# Designing a nanobody against flavin reductase

A proline in a loop of the target, a flavin reductase from Actinomycetes, is touched by side chains from both CDR1 and CDR2, two of the starting nanobody's three binding loops. All structures and binding effects here are model predictions, and experiments might show something different.

Target sequence: MIGTRIDPGILRRVLGQFATGIVVVTAHTDDGLPVGMTVNSFCSVSLEPPLVLFCVSRASRLHPVFTAAPAFAVNVLGEAQRELSLAFARPGLDRFGTLSHRSGAGGVPLLPGALAVVTCTTASVTEAGDHDIVLGRVTELDCDPRSLADPLVFYGGAYRRLASRHADWWTAFS

Starting nanobody: QVQLQESGGGLVQAGGSLRLSCAASGSIGKITTMGWYRQAPGKQREFVAISNDKSANYAGSVKGRFTISRDNAKNTVYLQMNSLEPEDTAVYYCNVNTIDARYWGQGTQVTVSA

Numbering is sequential along each chain and follows no antibody scheme. The proline is target Pro70. Every replacement is in the binder and is made on the baseline, the best design so far.

Design 1. Binder Ile50 in CDR2 rests on target Pro70. Ile99 in CDR3 lies against the target's strand residues Leu51 and Leu135, and its backbone hydrogen-bonds to target Arg137. What does Ile50Ser + Ile99Val do? Prediction: Computed binding goes down sharply. No reliable pose emerges, so the new contacts are unknown. Both replacements remove nonpolar surface, which may loosen the fit, but their effects cannot be separated.

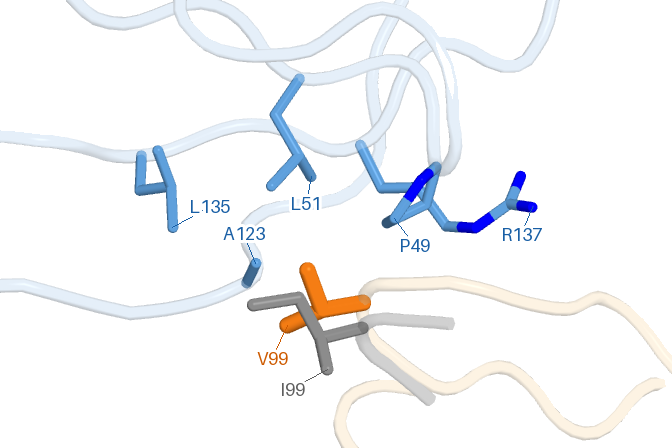
Ile99Val is laid onto the baseline pose, with the old side chain gray, the new one orange, and target residues including Leu51, Leu135 and Arg137 blue. Throughout, dashed lines are the polar contacts of just the one model drawn; the discussion ignores those that don't recur across predictions.

Design 2. Binder Thr32 in CDR1 touches target Ala123, and Ser55 in CDR2 hydrogen-bonds to target Asp30. How does Thr32Asn + Ser55Met fare? Prediction: The pair is favored by the calculation and becomes the baseline. Asn32 still touches target Ala123 and adds a hydrogen bond to its backbone, while binder Ile99 also reaches that alanine. Met55 trades the serine's bond for contact with target Thr29, Asp30, Ala68, Ala69 and Pro70. Its flexible, nonpolar chain plausibly fills the space between these loops, though either replacement could supply the gain.

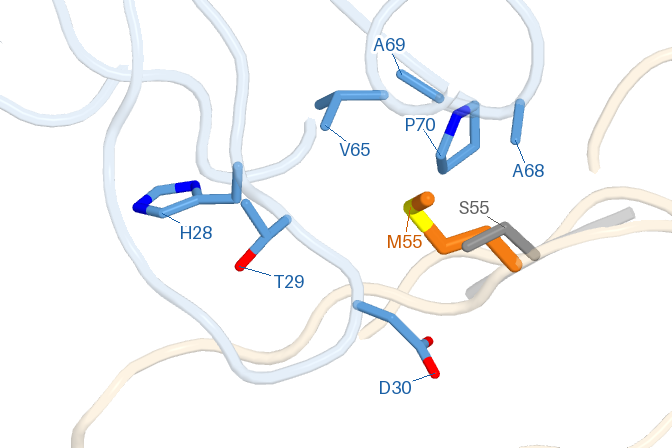
Ser55Met is shown with target Thr29, Asp30, Ala68, Ala69 and Pro70.

Design 3. Binder Ile50 now touches target Pro70 and Gly106, while Ile99 meets target Leu51 and Ala123 and keeps its backbone bond. What follows from Ile50Leu + Ile99Glu? Prediction: The pair is predicted to be very harmful, and the binder cannot be placed with confidence. Glutamate probably pays for bringing charge to a nonpolar patch, and leucine's different branching may add to the cost.

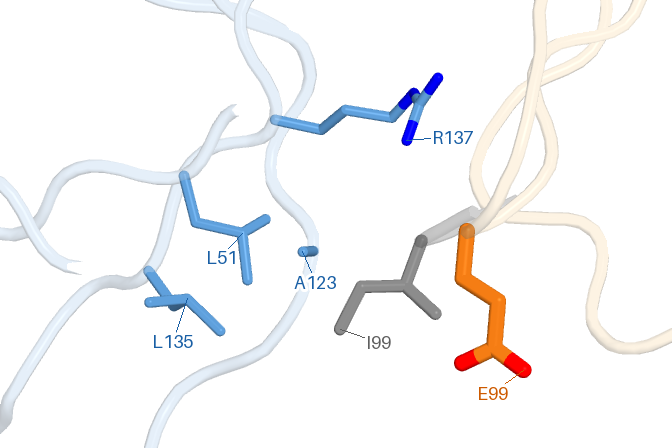
Ile99Glu is shown with target Leu51, Ala123, Leu135 and Arg137.

Design 4. Ile50Phe + Ile99Phe puts aromatic rings where the same isoleucines meet target Pro70 and Leu51. Which way does computed binding move? Prediction: It goes far down, with no dependable pose. Nonpolar character alone seems insufficient, perhaps because a ring is too bulky at one or both sites.

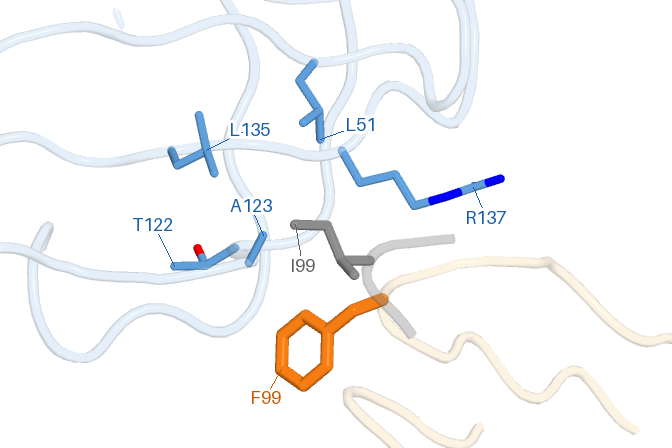
Ile99Phe appears beside target Leu51, Ala123, Leu135 and Arg137.

Design 5. Binder Thr33 in CDR1 and Ile50 both lean on target Pro70. What is the effect of Thr33Leu + Ile50Thr? Prediction: The calculation strongly disfavors it and gives no trustworthy pose. Leucine may crowd the proline, or threonine may cover it less well than isoleucine does.

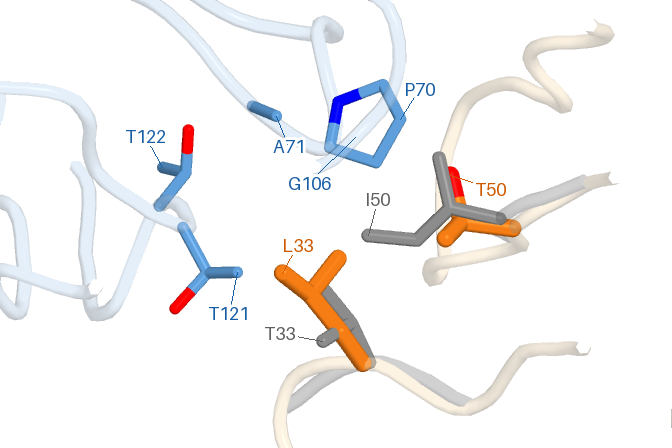
Thr33Leu + Ile50Thr is laid onto the baseline pose near target Pro70, Gly106 and Thr121.

Design 6. Like Thr33, binder Asn57 in CDR2 is a polar residue touching target Pro70. What happens with the more hydrophobic Thr33Ile + Asn57Val? Prediction: Computed binding falls steeply. Both new side chains still touch the proline, and Ile33 also reaches target Thr121, so the contacts do not explain the loss.

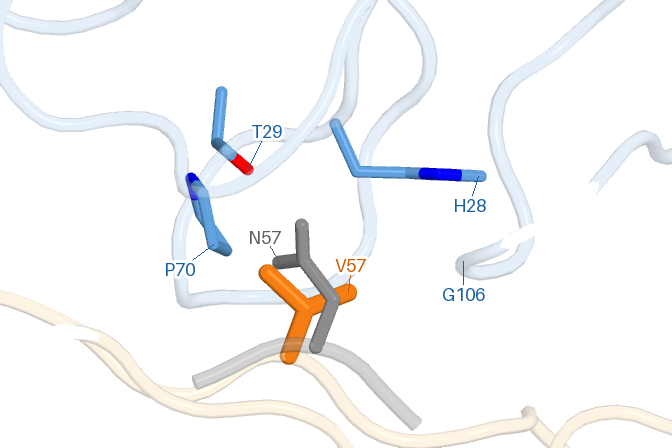
Asn57Val is shown with target His28, Thr29, Pro70 and Gly106.

Design 7. Binder Ile99 sits against target Leu51 and Ala123, with its backbone bonded to target Arg137. How does Ile99Tyr do alone? Prediction: It is predicted to be very harmful. Tyr99 touches target Pro49, Leu51 and Leu135 but loses the alanine contact and the backbone bond. This single replacement suggests that position 99 is sensitive to shape, with isoleucine seating better than a large ring.

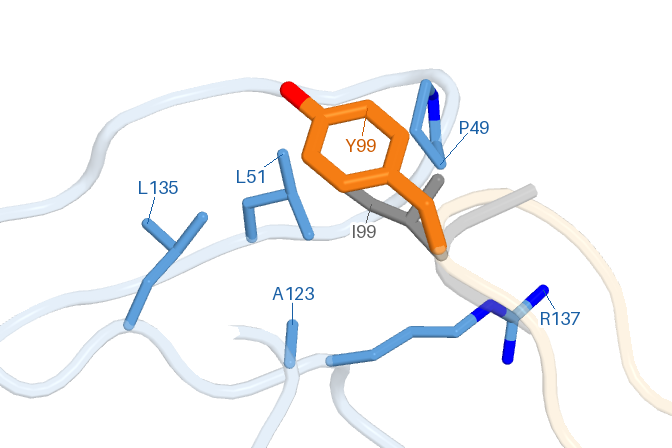
Ile99Tyr appears among target Pro49, Leu51, Ala123, Leu135 and Arg137.

Design 8. Binder Met55 spans the target loops carrying Asp30 and Pro70, and the backbone of Asp100 in CDR3 bonds to target Arg137. What comes of Met55Ser + Asp100Asn? Prediction: This design is heavily disfavored by the calculation, and its pose is uncertain. Losing methionine's broad contact is a plausible cause, although the pair also removes a negative charge near the arginine.

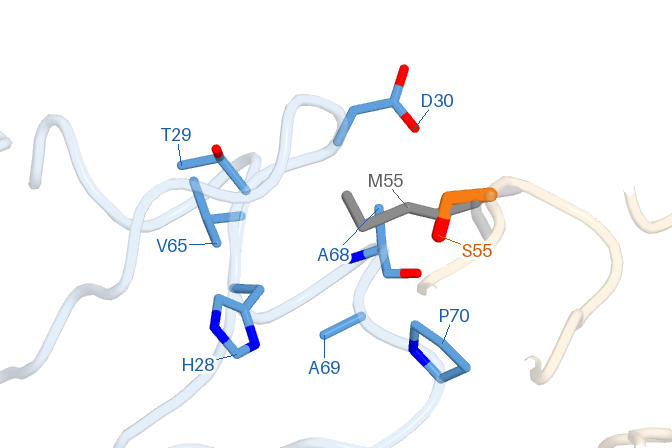
Met55Ser is laid onto the baseline pose near target Thr29, Asp30, Ala68, Ala69 and Pro70.

Design 9. In CDR2, Ser51 only grazes target Pro70, while Lys54 touches target Ala68 and bonds to the backbone of Thr67 in the same helix. What does Ser51Pro + Lys54Pro do? Prediction: Computed binding drops a long way, and no convincing pose is found. Proline restricts the backbone and lacks an amide hydrogen, so either replacement could distort CDR2.

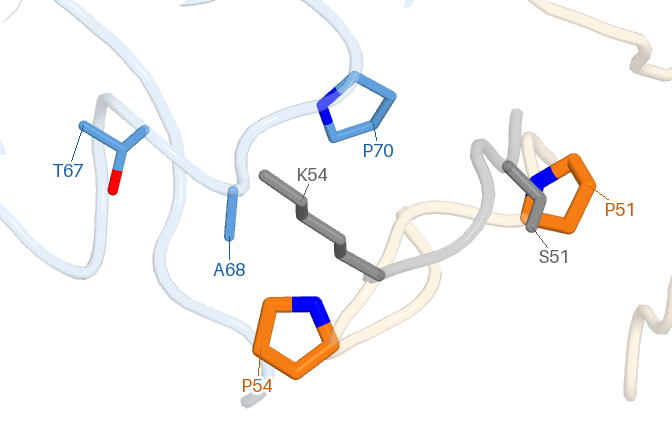
Ser51Pro + Lys54Pro is laid onto the baseline pose beside target Thr67, Ala68 and Pro70.

Design 10. Binder Ile50 contacts target Pro70 and Gly106, and Thr98 in CDR3 brushes target Arg137. How does Ile50Ser + Thr98Glu compare with the baseline? Prediction: The calculation disfavors it by a wide margin. Without a reliable pose, no pairing of glutamate with the arginine can be established. Every design so far that replaces Ile50 fares badly, which suggests it matters, though it is never changed alone.

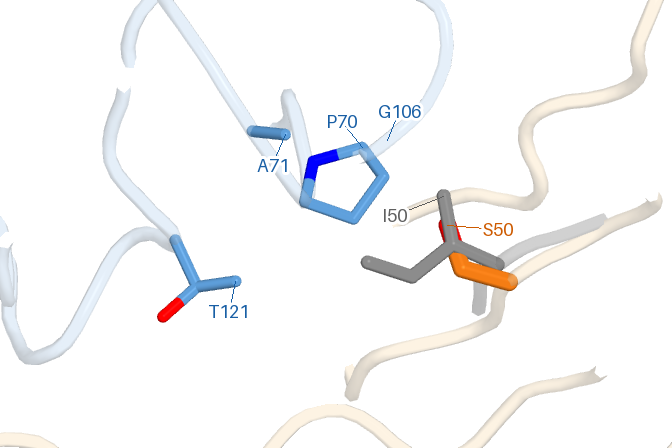
Ile50Ser is laid onto the baseline pose near target Pro70, Ala71, Gly106 and Thr121.

Design 11. Binder Asn97 in CDR3 scarcely reaches Thr121 on a target strand. Does Asn97Asp, which adds charge at nearly the same size, make a difference? Prediction: Computed binding goes up, and this design becomes the baseline. Asp97 hydrogen-bonds to target Thr121, probably because a carboxylate is a strong acceptor. The gain comes even though binder Asn32 loses its hydrogen bond to target Ala123 and binder Ile99 loses contact with that residue.

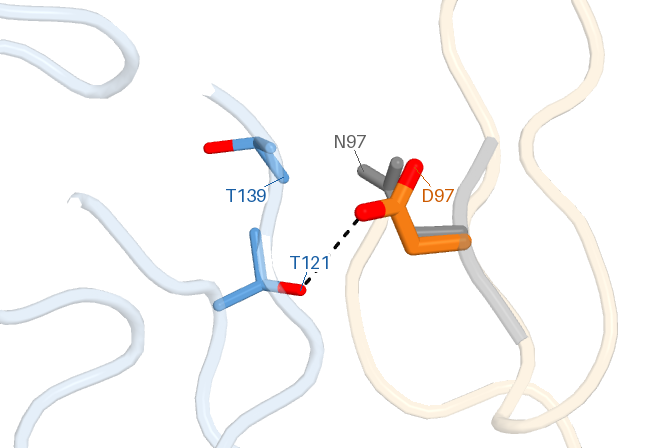
Asn97Asp is shown with target Thr121 and Thr139.

Design 12. Binder Ser51 has only a marginal contact with target Pro70, whereas Met55 lies against it and the residues nearby. What results from Ser51Val + Met55Glu? Prediction: The pair is predicted to be very harmful. The binder shifts, neither new residue holds a steady contact, and binder Asn57 loses both target Pro70 and a hydrogen bond to the backbone of target Thr29. Repulsion between glutamate and target Asp30 is one possible cause, and valine may contribute too.

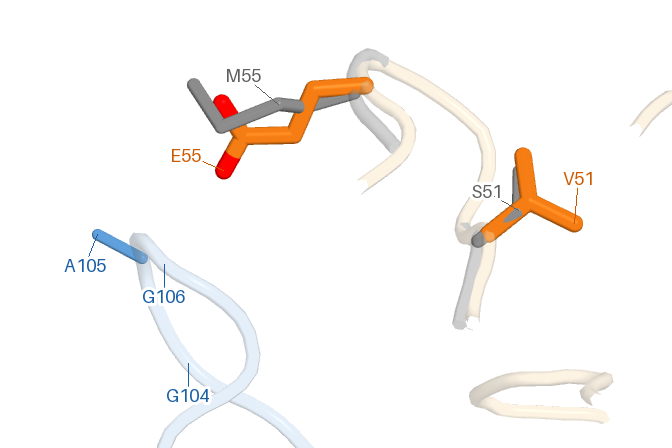
Ser51Val + Met55Glu is shown near target Gly104, Ala105 and Gly106, with the old binder laid onto the new pose.

Design 13. In CDR3, Asp100 bonds through its backbone to target Arg137, and Arg102 rests on target Thr139. What is the effect of Asp100Asn + Arg102Pro? Prediction: The pair is predicted to be helpful and joins the baseline. Asn100 only skims target Pro49 and Arg137, and Pro102 skims the same arginine. Elsewhere, binder Asp97 gains a salt bridge to target Arg137, while binder Ile99 regains target Ala123 and loses its backbone bond. The benefit may come from CDR3 settling differently, though neither replacement can be credited alone. Since Asn100 is tolerated here, Met55Ser looks the likelier problem in design 8.

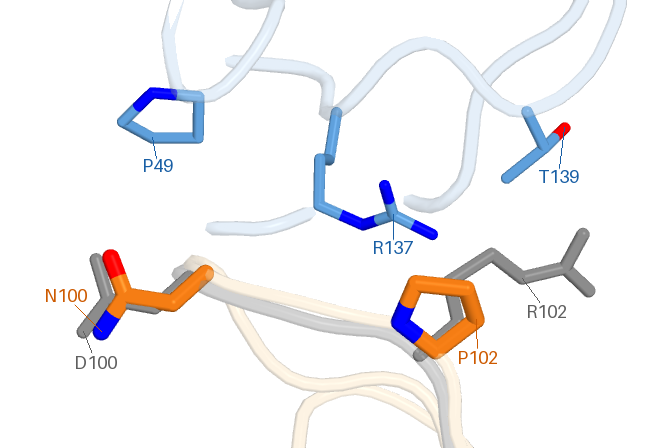
Asp100Asn + Arg102Pro appears with target Pro49, Arg137 and Thr139.

Design 14. Binder Lys30 in CDR1 makes a glancing contact with target Ala123. What does Lys30Arg do? Prediction: Computed binding is essentially unchanged, so the baseline keeps lysine. Arg30 hydrogen-bonds to the backbone of target Ala123, but binder Ile99 loses touch with that residue, and the two effects may cancel.

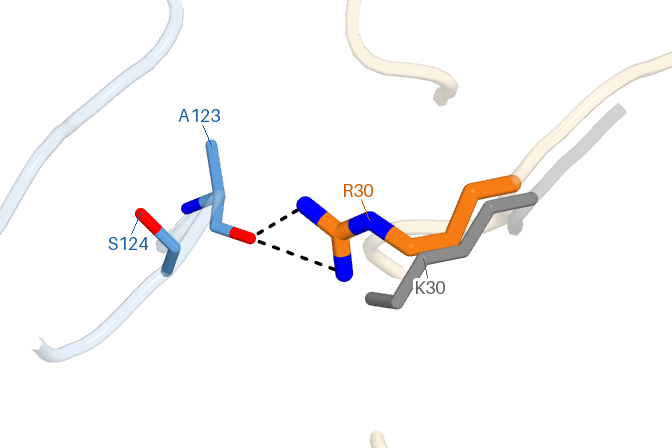
Lys30Arg is shown with target Ala123 and Ser124.

Design 15. Binder Asn100 and Pro102 both lie at the edge of contact with target Arg137. How does Asn100Ser + Pro102His fare? Prediction: It is disfavored by the calculation. Ser100 makes a backbone hydrogen bond to the arginine, His102 lightly touches target Arg137 and Thr139, and binder Ile99 loses target Ala123. Removing proline may relax a useful loop shape, but the pair does not isolate that effect.

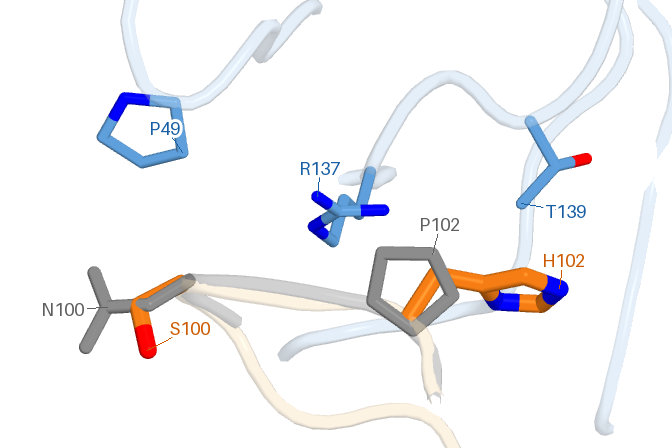
Asn100Ser + Pro102His appears with target Pro49, Arg137 and Thr139.

The best design overall is design 13, which carries Thr32Asn + Ser55Met + Asn97Asp + Asp100Asn + Arg102Pro. Its computed binding is far above that of the start, and its interface is predicted with confidence.

Final nanobody: QVQLQESGGGLVQAGGSLRLSCAASGSIGKINTMGWYRQAPGKQREFVAISNDKMANYAGSVKGRFTISRDNAKNTVYLQMNSLEPEDTAVYYCNVDTINAPYWGQGTQVTVSA

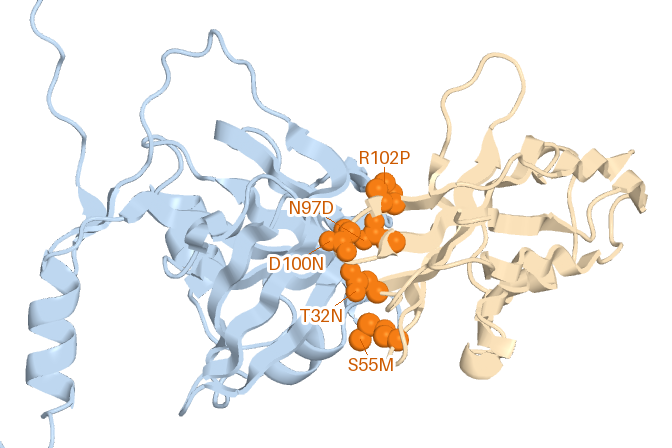
The final complex is shown with the target pale blue, the binder pale orange, and side chains that differ from the start as orange spheres.

Against this target, the predictions favor a binder that closely surrounds Pro70. Binder Thr33, Ile50, Asn52, Met55 and Asn57 do this, with an apparent preference for isoleucine at 50, a long, flexible, uncharged chain at 55, and small polar residues at 33 and 57. Binder Asn52, Lys54 and Asn57 also hydrogen-bond to the target backbone. In the framework, Tyr37 and Phe47 meet the target loop at Gly106, and Lys63 bonds to the backbone of target Asp31, though these positions and Asn52 are untested.

On the target's strands, the predictions favor aspartate at binder position 97, facing target Thr121 and Arg137, and isoleucine at 99, against target Leu51 and Ala123. Single replacements support both choices. Binder Asn32, Asn100 and Pro102 are favored only as members of pairs.

The calculation disfavors tyrosine at binder position 99. It also disfavors paired replacements that alter Ile50, remove Met55, make 33 and 57 more hydrophobic, or put prolines at 51 and 54. An added hydrogen bond does not always raise computed binding, so each is best judged alongside the contacts lost elsewhere.